# Mutating a nanobody against an Actinokineospora pyridoxamine 5'-phosphate oxidase domain protein

The surface covered by the starting nanobody was a short helix and the neighbouring strands of a pyridoxamine 5'-phosphate oxidase N-terminal domain-containing protein from Actinokineospora. All structures and binding effects here were predicted by computer, and none was measured at the bench.

Target sequence: MPPWTPVSTDQHPTDLLRLGFAEPPPATPPEERPREAPAPRQPVLDRLTTPMVELITRMDRVFLATAAADGECDFALCAGPPGFVHVLDDRRLACALVDPVPGLANLAANPRISVVLVDGRRGLHVNGHAGVVDDAWLRAAHPCLPPRFAGSRWVVVLVDEAYLHSGAFTG

Starting nanobody: QLQLVESGGGLVQAGGSLRLSCTASGSAEIMGWFRQGPGKEREFVASINKSGSNTYYVDSVKGRFTISRDNAKNTLYLQMNSLKSEDTAVYYCAALNFLRYRIEDHWGKGTRVTVSS

Structure prediction before any mutation:
Amino acid sequence: MPPWTPVSTDQHPTDLLRLGFAEPPPATPPEERPREAPAPRQPVLDRLTTPMVELITRMDRVFLATAAADGECDFALCAGPPGFVHVLDDRRLACALVDPVPGLANLAANPRISVVLVDGRRGLHVNGHAGVVDDAWLRAAHPCLPPRFAGSRWVVVLVDEAYLHSGAFTG
Amino acid sequence: QLQLVESGGGLVQAGGSLRLSCTASGSAEIMGWFRQGPGKEREFVASINKSGSNTYYVDSVKGRFTISRDNAKNTLYLQMNSLKSEDTAVYYCAALNFLRYRIEDHWGKGTRVTVSS
Repeated sequence: MPPWTPVSTDQHPTDLLRLGFAEPPPATPPEERPREAPAPRQPVLDRLTTPMVELITRMDRVFLATAAADGECDFALCAGPPGFVHVLDDRRLACALVDPVPGLANLAANPRISVVLVDGRRGLHVNGHAGVVDDAWLRAAHPCLPPRFAGSRWVVVLVDEAYLHSGAFTG
Repeated sequence: QLQLVESGGGLVQAGGSLRLSCTASGSAEIMGWFRQGPGKEREFVASINKSGSNTYYVDSVKGRFTISRDNAKNTLYLQMNSLKSEDTAVYYCAALNFLRYRIEDHWGKGTRVTVSS
């Protein structure tokens, strides 16, 4: 049996749509689409490239998605000063837990994580496996961790897939 | 499953020294020592990377404790000098590995250190 069901916020007074809906005026399609060339398709890689690392190191927020063993999802904003997401090497990154982040307890039973960083119209998507590691452990292996996060806890992400999301603009 | 076995605990007078050992059944990327005093939560003491080139200590033991490892023997050491009564605790050997799809921690059963005044 699938674990998901329609959301009860569907108390909504109705639609499909809903359509129950008074019929809206027809949308007029644009007579002409923008003439910009499509952005090149971004490859899905099994490691972080130099442009990905550069984007990561200047971010002040990331979005994390985790799931419980039964599939219940959690999605959270993790924020901090630039550098709070530190690249350990081309297959590992670490996010300092400056403030509490919901859903991290999920990682004990289900280590899968998805991480998204957005910088204007650009984004980086990272899928992988994660765990929470105390600073003293991580710093012993990686002494270049920024001192301002000493004593924190880190979400360490082992990268399975990474790709840039460039949308319809040049990145 | 990585096995960790501590030894070298005992009773020692304040100001004395003691050397703990931990034999591992295999290698680990990071090894360290934690301790749990009476009625307290387990706390970090010291850690060391695989090559031994990077070490980290909790402030309360800096200058008194030295962590080291011998990878040929898969053995971790903690040299404890200038011991204080607040160092009384069960000391646990621990290891952390970053595997391809998971982060694993491993723990010994602990060895008791009692510092008498």

Numbering is sequential along each chain and follows no antibody scheme. Each candidate was built on, and compared with, the running best, initially the starting nanobody.

## S47F and Y56F

With S47F and Y56F, predicted binding was far weaker. Binder Ser47 had hydrogen-bonded to the target's Ala136 backbone and touched Trp137, while binder Tyr56 lay against target Ala136 and Arg139. No reliable pose emerged. Phenylalanine's side chain cannot make serine's hydrogen bond, which may have contributed.

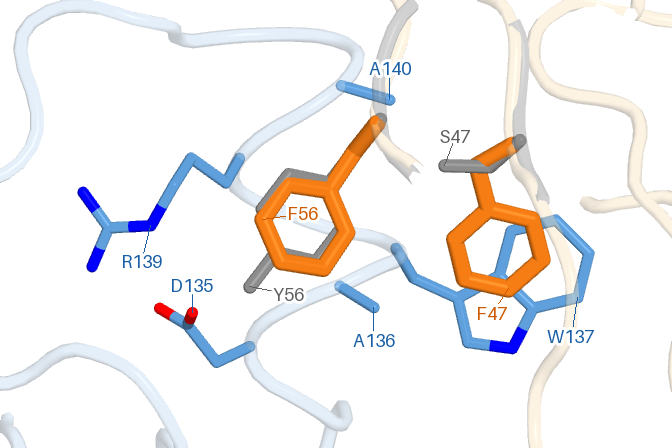
S47F and Y56F overlaid on the earlier pose, with old side chains gray, new ones orange, and target residues, including Ala136, Trp137 and Arg139, blue. These views use one predicted model apiece and draw its polar contacts as dashes; the discussion ignores those that don't recur across predictions.

## A95F and L96W

A95F with L96W weakened predicted binding sharply. Binder Ala95 had grazed target Trp137, and binder Leu96 had rested on target Val133 and Trp137. The candidate could not be placed reliably, perhaps because two large rings crowded the target's tryptophan.

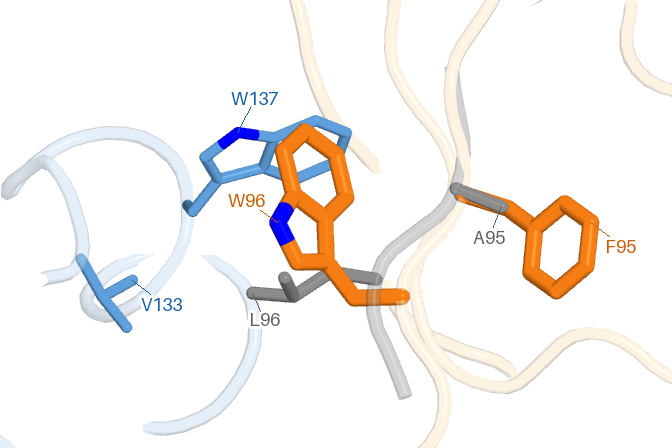
A95F and L96W overlaid on the earlier pose, beside target Val133 and Trp137.

## Y56F and L99I

Pairing Y56F with L99I gave much weaker predicted binding and no dependable pose. Binder Tyr56 had contacted target Ala136 and Arg139, while binder Leu99 only brushed target Leu158. Those contacts did not explain so large a loss from such conservative mutations.

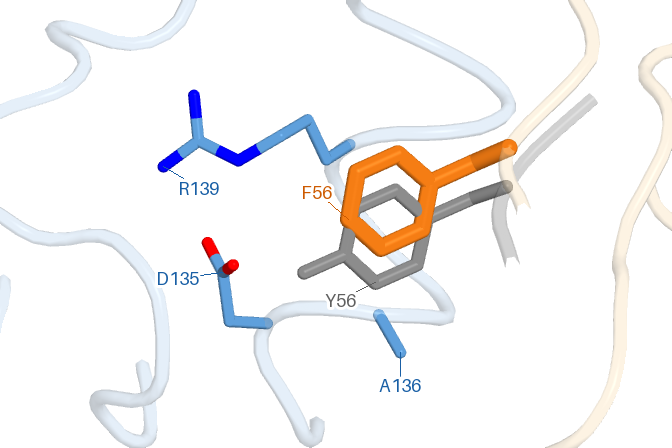
Y56F beside target Asp135, Ala136 and Arg139.

## I30V and Y56V

I30V and Y56V made predicted binding stronger, and both were carried forward. Binder Val30 kept isoleucine's contacts with target Trp137 and Ala141. Binder Val56 still met target Ala136 and Arg139 and added Ala140. Nearby, binder Asn54 gained packing against target Ala140 and hydrogen bonds to the Arg139 and Ala140 backbone. The smaller side chains plausibly let the helix settle closer.

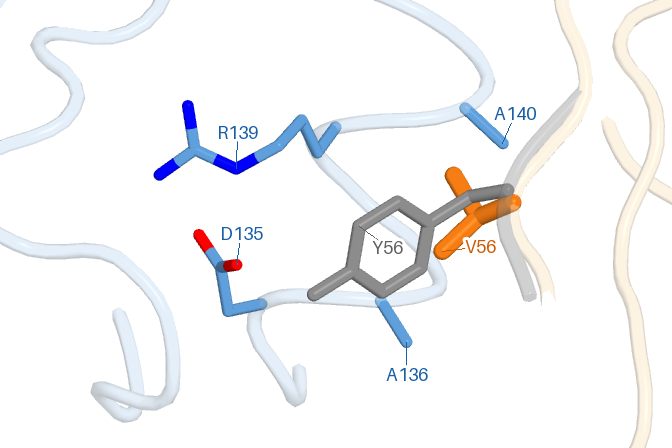
Y56V with target Ala136, Arg139 and Ala140.

## E29D and R100P

Predicted binding was weaker with E29D and R100P. Shortening binder Glu29 removed its salt bridge to target Arg92. Binder Arg100, although near the like charge of target Arg91, had formed a salt bridge with target Asp160 and a hydrogen bond to the Val159 backbone; proline merely grazed target Leu158. Either mutation could have been responsible.

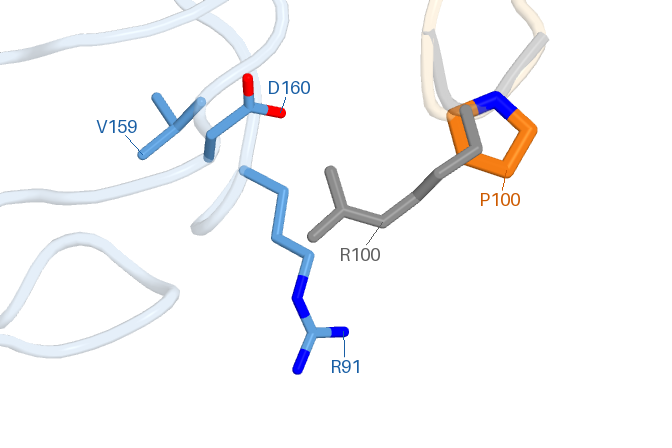
R100P near target Arg91, Val159 and Asp160.

## S47T and Y101H

The candidate carrying S47T and Y101H showed stronger predicted binding and became the running best. Binder Thr47 kept the hydrogen bond to the target's Ala136 backbone and the Trp137 contact, and added packing against Ala136. Binder His101 lay against target His129, as tyrosine had, and now hydrogen-bonded to Asp160. These gains apparently outweighed binder Phe98 losing contact with target Leu138.

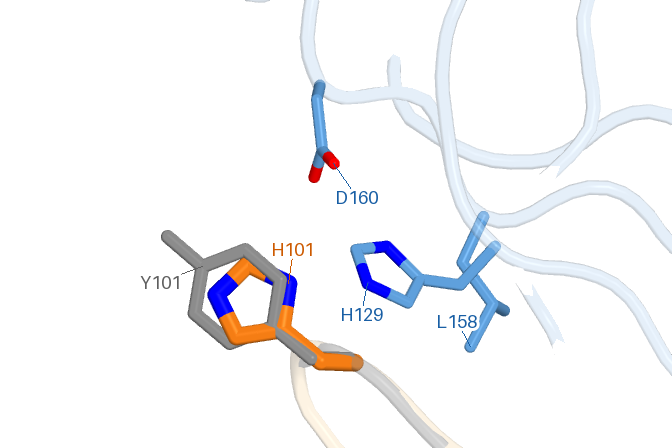
Y101H with target His129, Leu158 and Asp160.

## L99T and I103E

L99T plus I103E left predicted binding far weaker, without a trustworthy pose. Binder Leu99 had been peripheral, but binder Ile103 had covered target Gly131, Val133, Val156 and Leu158. The likelier cause was placing a carboxylate on that nonpolar patch, where it would shed water without gaining a charged partner.

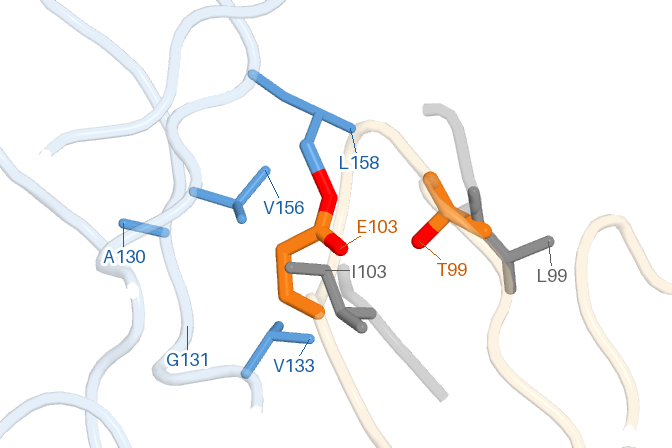
I103E and L99T overlaid on the earlier pose, near target Val133, Val156 and Leu158.

## T47L and A94F

After T47L and A94F, predicted binding was much weaker. Binder Thr47 and Ala94 had both touched target Trp137. The nanobody now adopted a different pose, with its Leu47 against target Phe63 and Phe75 and its Phe94 lacking a stable contact. Added bulk and the missing hydroxyl probably disfavored the original fit.

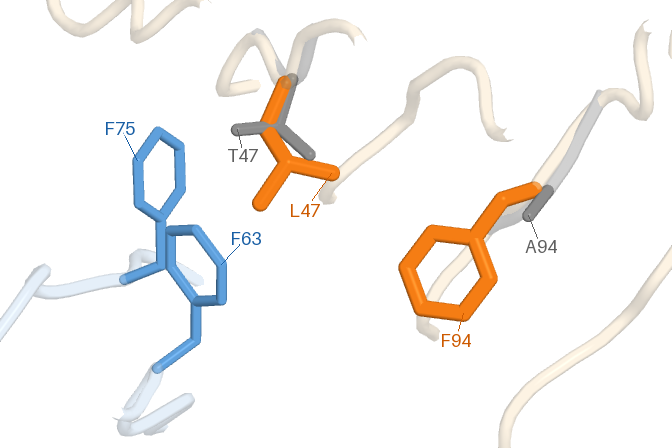
T47L and A94F near target Phe63 and Phe75, with the old binder overlaid on the new pose.

## E29S and V56I

Combining E29S and V56I greatly weakened predicted binding. Binder Ile56 touched target Arg139 and Ala140 just as valine had, and binder Leu96 and Phe98 regained target Val133 and Leu138, respectively. Binder Ser29, however, lost the salt bridge to target Arg92, making it the more obvious suspect.

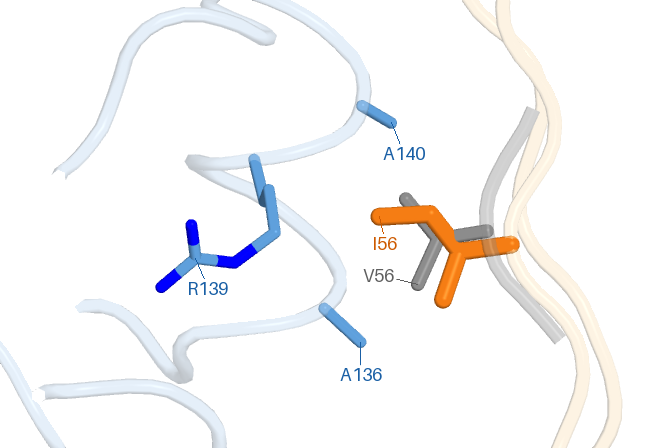
V56I beside target Ala136, Arg139 and Ala140.

## G32N and L96W

G32N and L96W produced far weaker predicted binding. Binder Leu96 had leaned on target Trp137, which binder Gly32 just reached. In the altered pose, binder Trp96 met target Phe63, Ala65 and Val116, and binder Asn32 had no lasting partner. This again suggested limited room around the target's tryptophan.

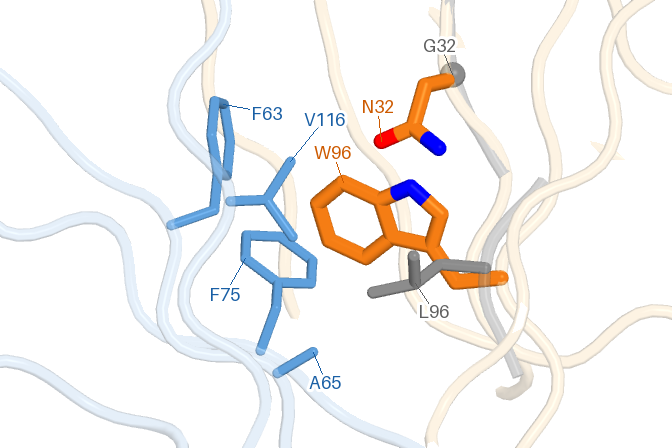
G32N and L96W near target Phe63, Ala65 and Val116, with the old binder overlaid on the new pose.

## S51D and H101R

Predicted binding grew stronger with S51D and H101R, so both joined the running best. Binder Arg101 stayed against target His129 and replaced the hydrogen bond to Asp160 with a salt bridge, while binder Phe98 regained target Leu138. Binder position 51 had no steady contact before or after, so the new charge pair was the likelier contributor, though it was not tested alone.

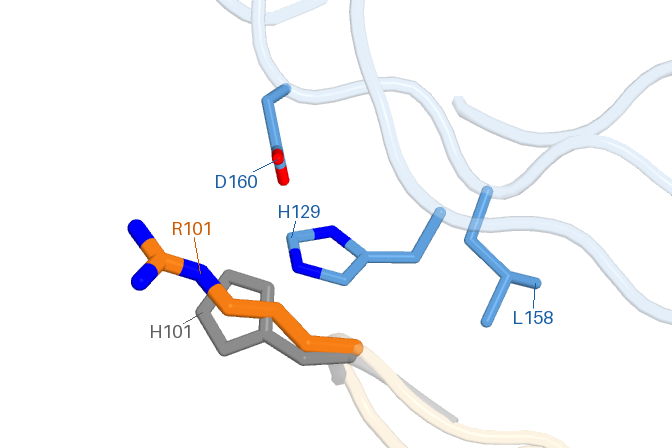
H101R with target His129, Leu158 and Asp160.

## V56F and A95E

V56F together with A95E made predicted binding much weaker, and no convincing pose remained. Binder Val56 had fitted against target Arg139 and Ala140, and binder Ala95 had skimmed target Trp137. Either the larger ring or a poorly accommodated charge could have disrupted the fit.

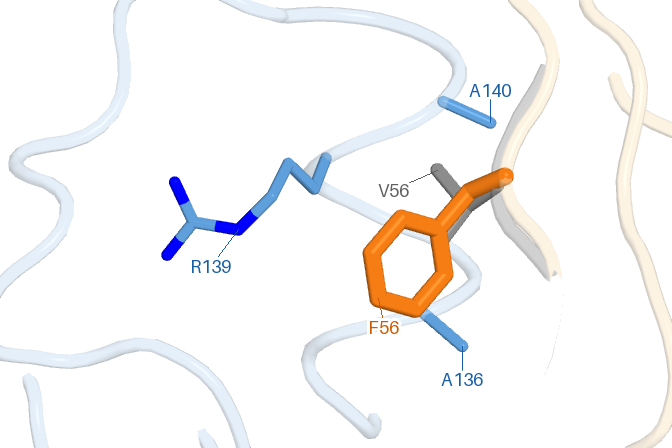
V56F overlaid on the earlier pose, beside target Ala136, Arg139 and Ala140.

## N54Y and R102W

For N54Y with R102W, predicted binding was far weaker. Binder Tyr54 contacted target Arg139, Ala140 and Pro143 but lacked asparagine's hydrogen bonds to the helix backbone, and binder Val56 lost target Arg139. Binder position 102 traded a glancing contact with target Leu158 for packing against Pro111. The new packing seemingly could not replace those hydrogen bonds.

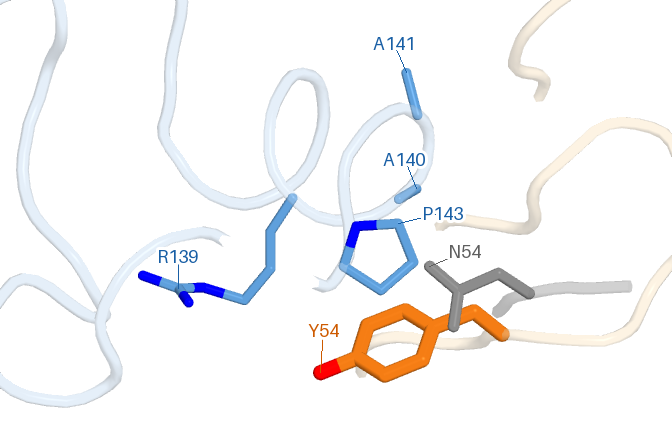
N54Y beside target Arg139, Ala140 and Pro143.

## N49Y and F98W

N49Y and F98W weakened predicted binding severely, leaving the pose uncertain. Binder Asn49 had only brushed target Ala140 and Ala141, whereas binder Phe98 had nestled against target Leu138 and Val156. Tryptophan may have been too large for that spot.

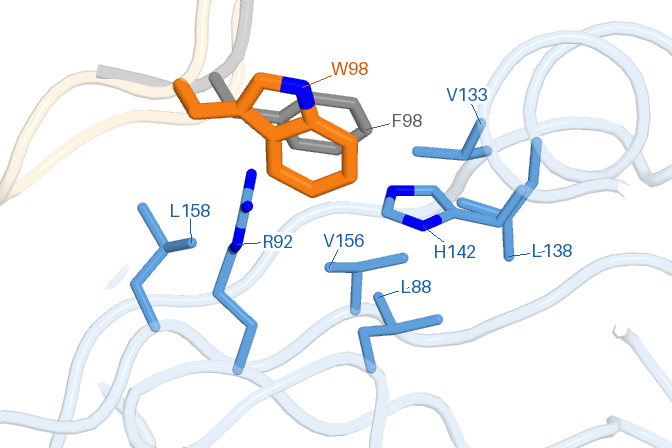
F98W among target Arg92, Leu138, His142 and Val156.

## N49Y and V56Q

When N49Y came with V56Q, predicted binding was weaker. Binder Tyr49 pressed against target Ala140 and Ala141, and binder Gln56 kept valine's contacts. Yet binder Thr47 lost its packing against target Ala136, and binder Asn54 its hydrogen bond to target Arg139, suggesting that the larger residues nudged the helix away.

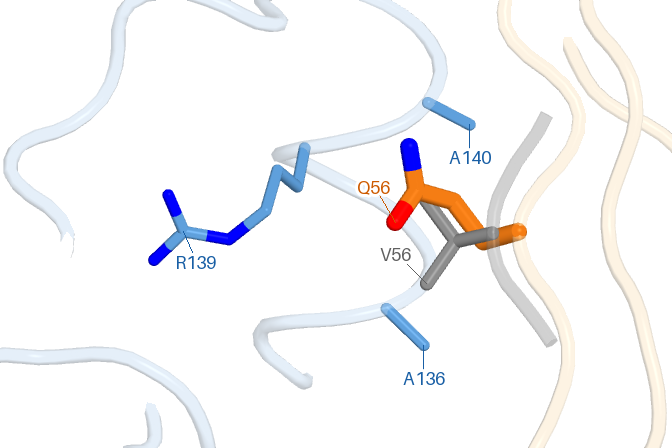
V56Q beside target Ala136, Arg139 and Ala140.

## N49W and R101K

The N49W and R101K candidate had much weaker predicted binding. Binder Lys101 still touched target His129 but, despite its charge, made no salt bridge to Asp160. Binder Trp49 rested on target Ala141, while binder Thr47, Asn54 and Val56 each lost some contact with the helix. Both mutations may have hurt.

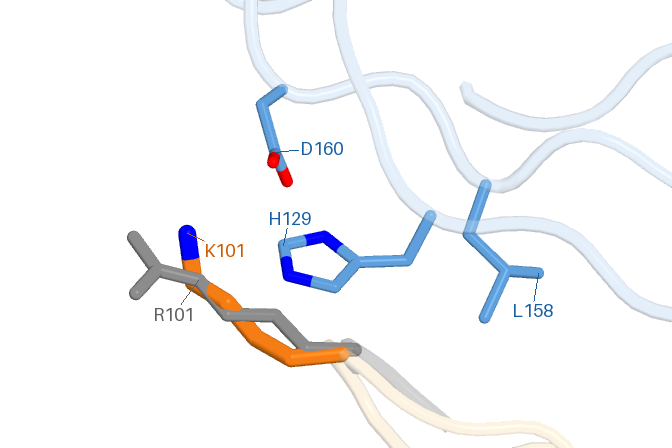
R101K with target His129, Leu158 and Asp160.

## N49S and F98Y

N49S with F98Y led to weaker predicted binding. Binder position 49 remained marginal. Binder Tyr98 left target Leu138 and Val156 to lie against Arg92 and hydrogen-bond to His142, and binder Arg101 lost its salt bridge to target Asp160. The hydroxyl may have drawn the loop out of position.

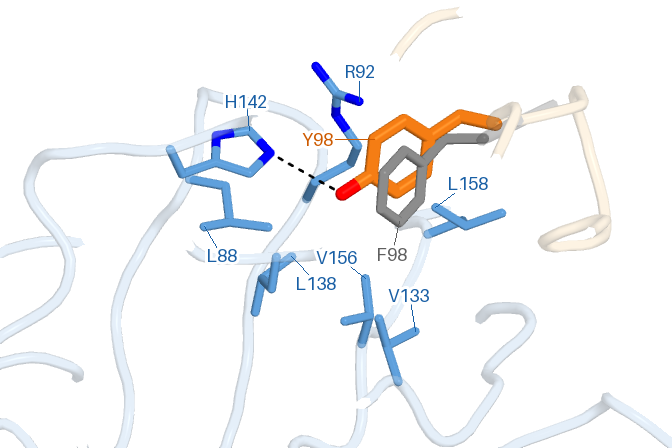
F98Y among target Arg92, Leu138, His142 and Val156.

## V56Y and R100E

Predicted binding became far weaker with V56Y and R100E. Binder Tyr56 contacted target Ala136 and Arg139 but gave up Ala140. Binder Glu100 removed the like-charge pairing with target Arg91, yet formed no salt bridge and only grazed target Leu158. Renewed bulk against the helix may have mattered, although the contacts hardly explained the size of the loss.

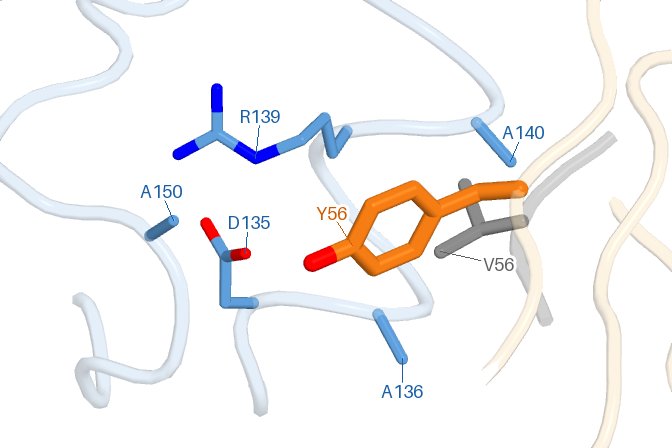
V56Y beside target Ala136, Arg139 and Ala140.

## What this target wants from a binder

The best design overall came from the S51D and H101R candidate. Relative to the start it carried I30V, S47T, S51D, Y56V and Y101R, and its predicted binding was far stronger, with a confidently modelled interface.

Final nanobody: QLQLVESGGGLVQAGGSLRLSCTASGSAEVMGWFRQGPGKEREFVATINKDGSNTVYVDSVKGRFTISRDNAKNTLYLQMNSLKSEDTAVYYCAALNFLRRRIEDHWGKGTRVTVSS

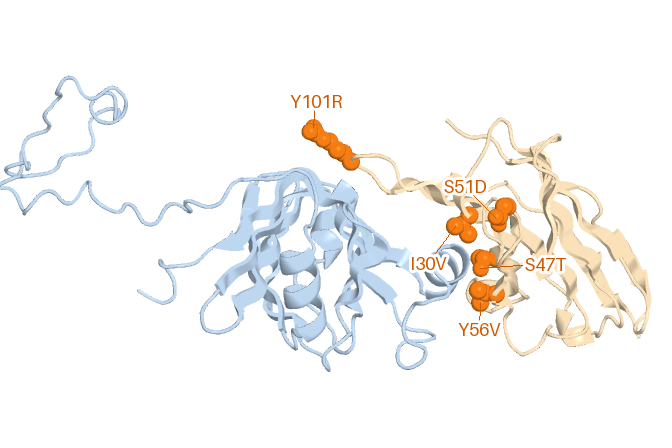
The final complex, with the target pale blue, the binder pale orange and the side chains that differ from the start as orange spheres.

Mutations always came in pairs, so preferences at single positions are inferences. The predictions favored a snug nonpolar surround for target Trp137, made of binder Val30, Phe34, Ala94 and Leu96, with binder Phe44 against target Ala136. Along the helix, they favored small polar binder residues that hydrogen-bond to its backbone, Thr47 and Asn54, beside a compact Val56.

Over the strands, they favored hydrophobic binder Phe98 and Ile103 around target Val156, flanked by salt bridges from binder Glu29 to target Arg92 and from binder Arg101 to target Asp160. Reach and shape seemed to matter, since neither aspartate at 29 nor lysine at 101 kept its bridge.

The predictions disfavored binders with bulkier residues at 47, 49, 54, 56 or 94 to 96, tyrosine or tryptophan at 98, proline or glutamate at 100, or a negative charge at 103.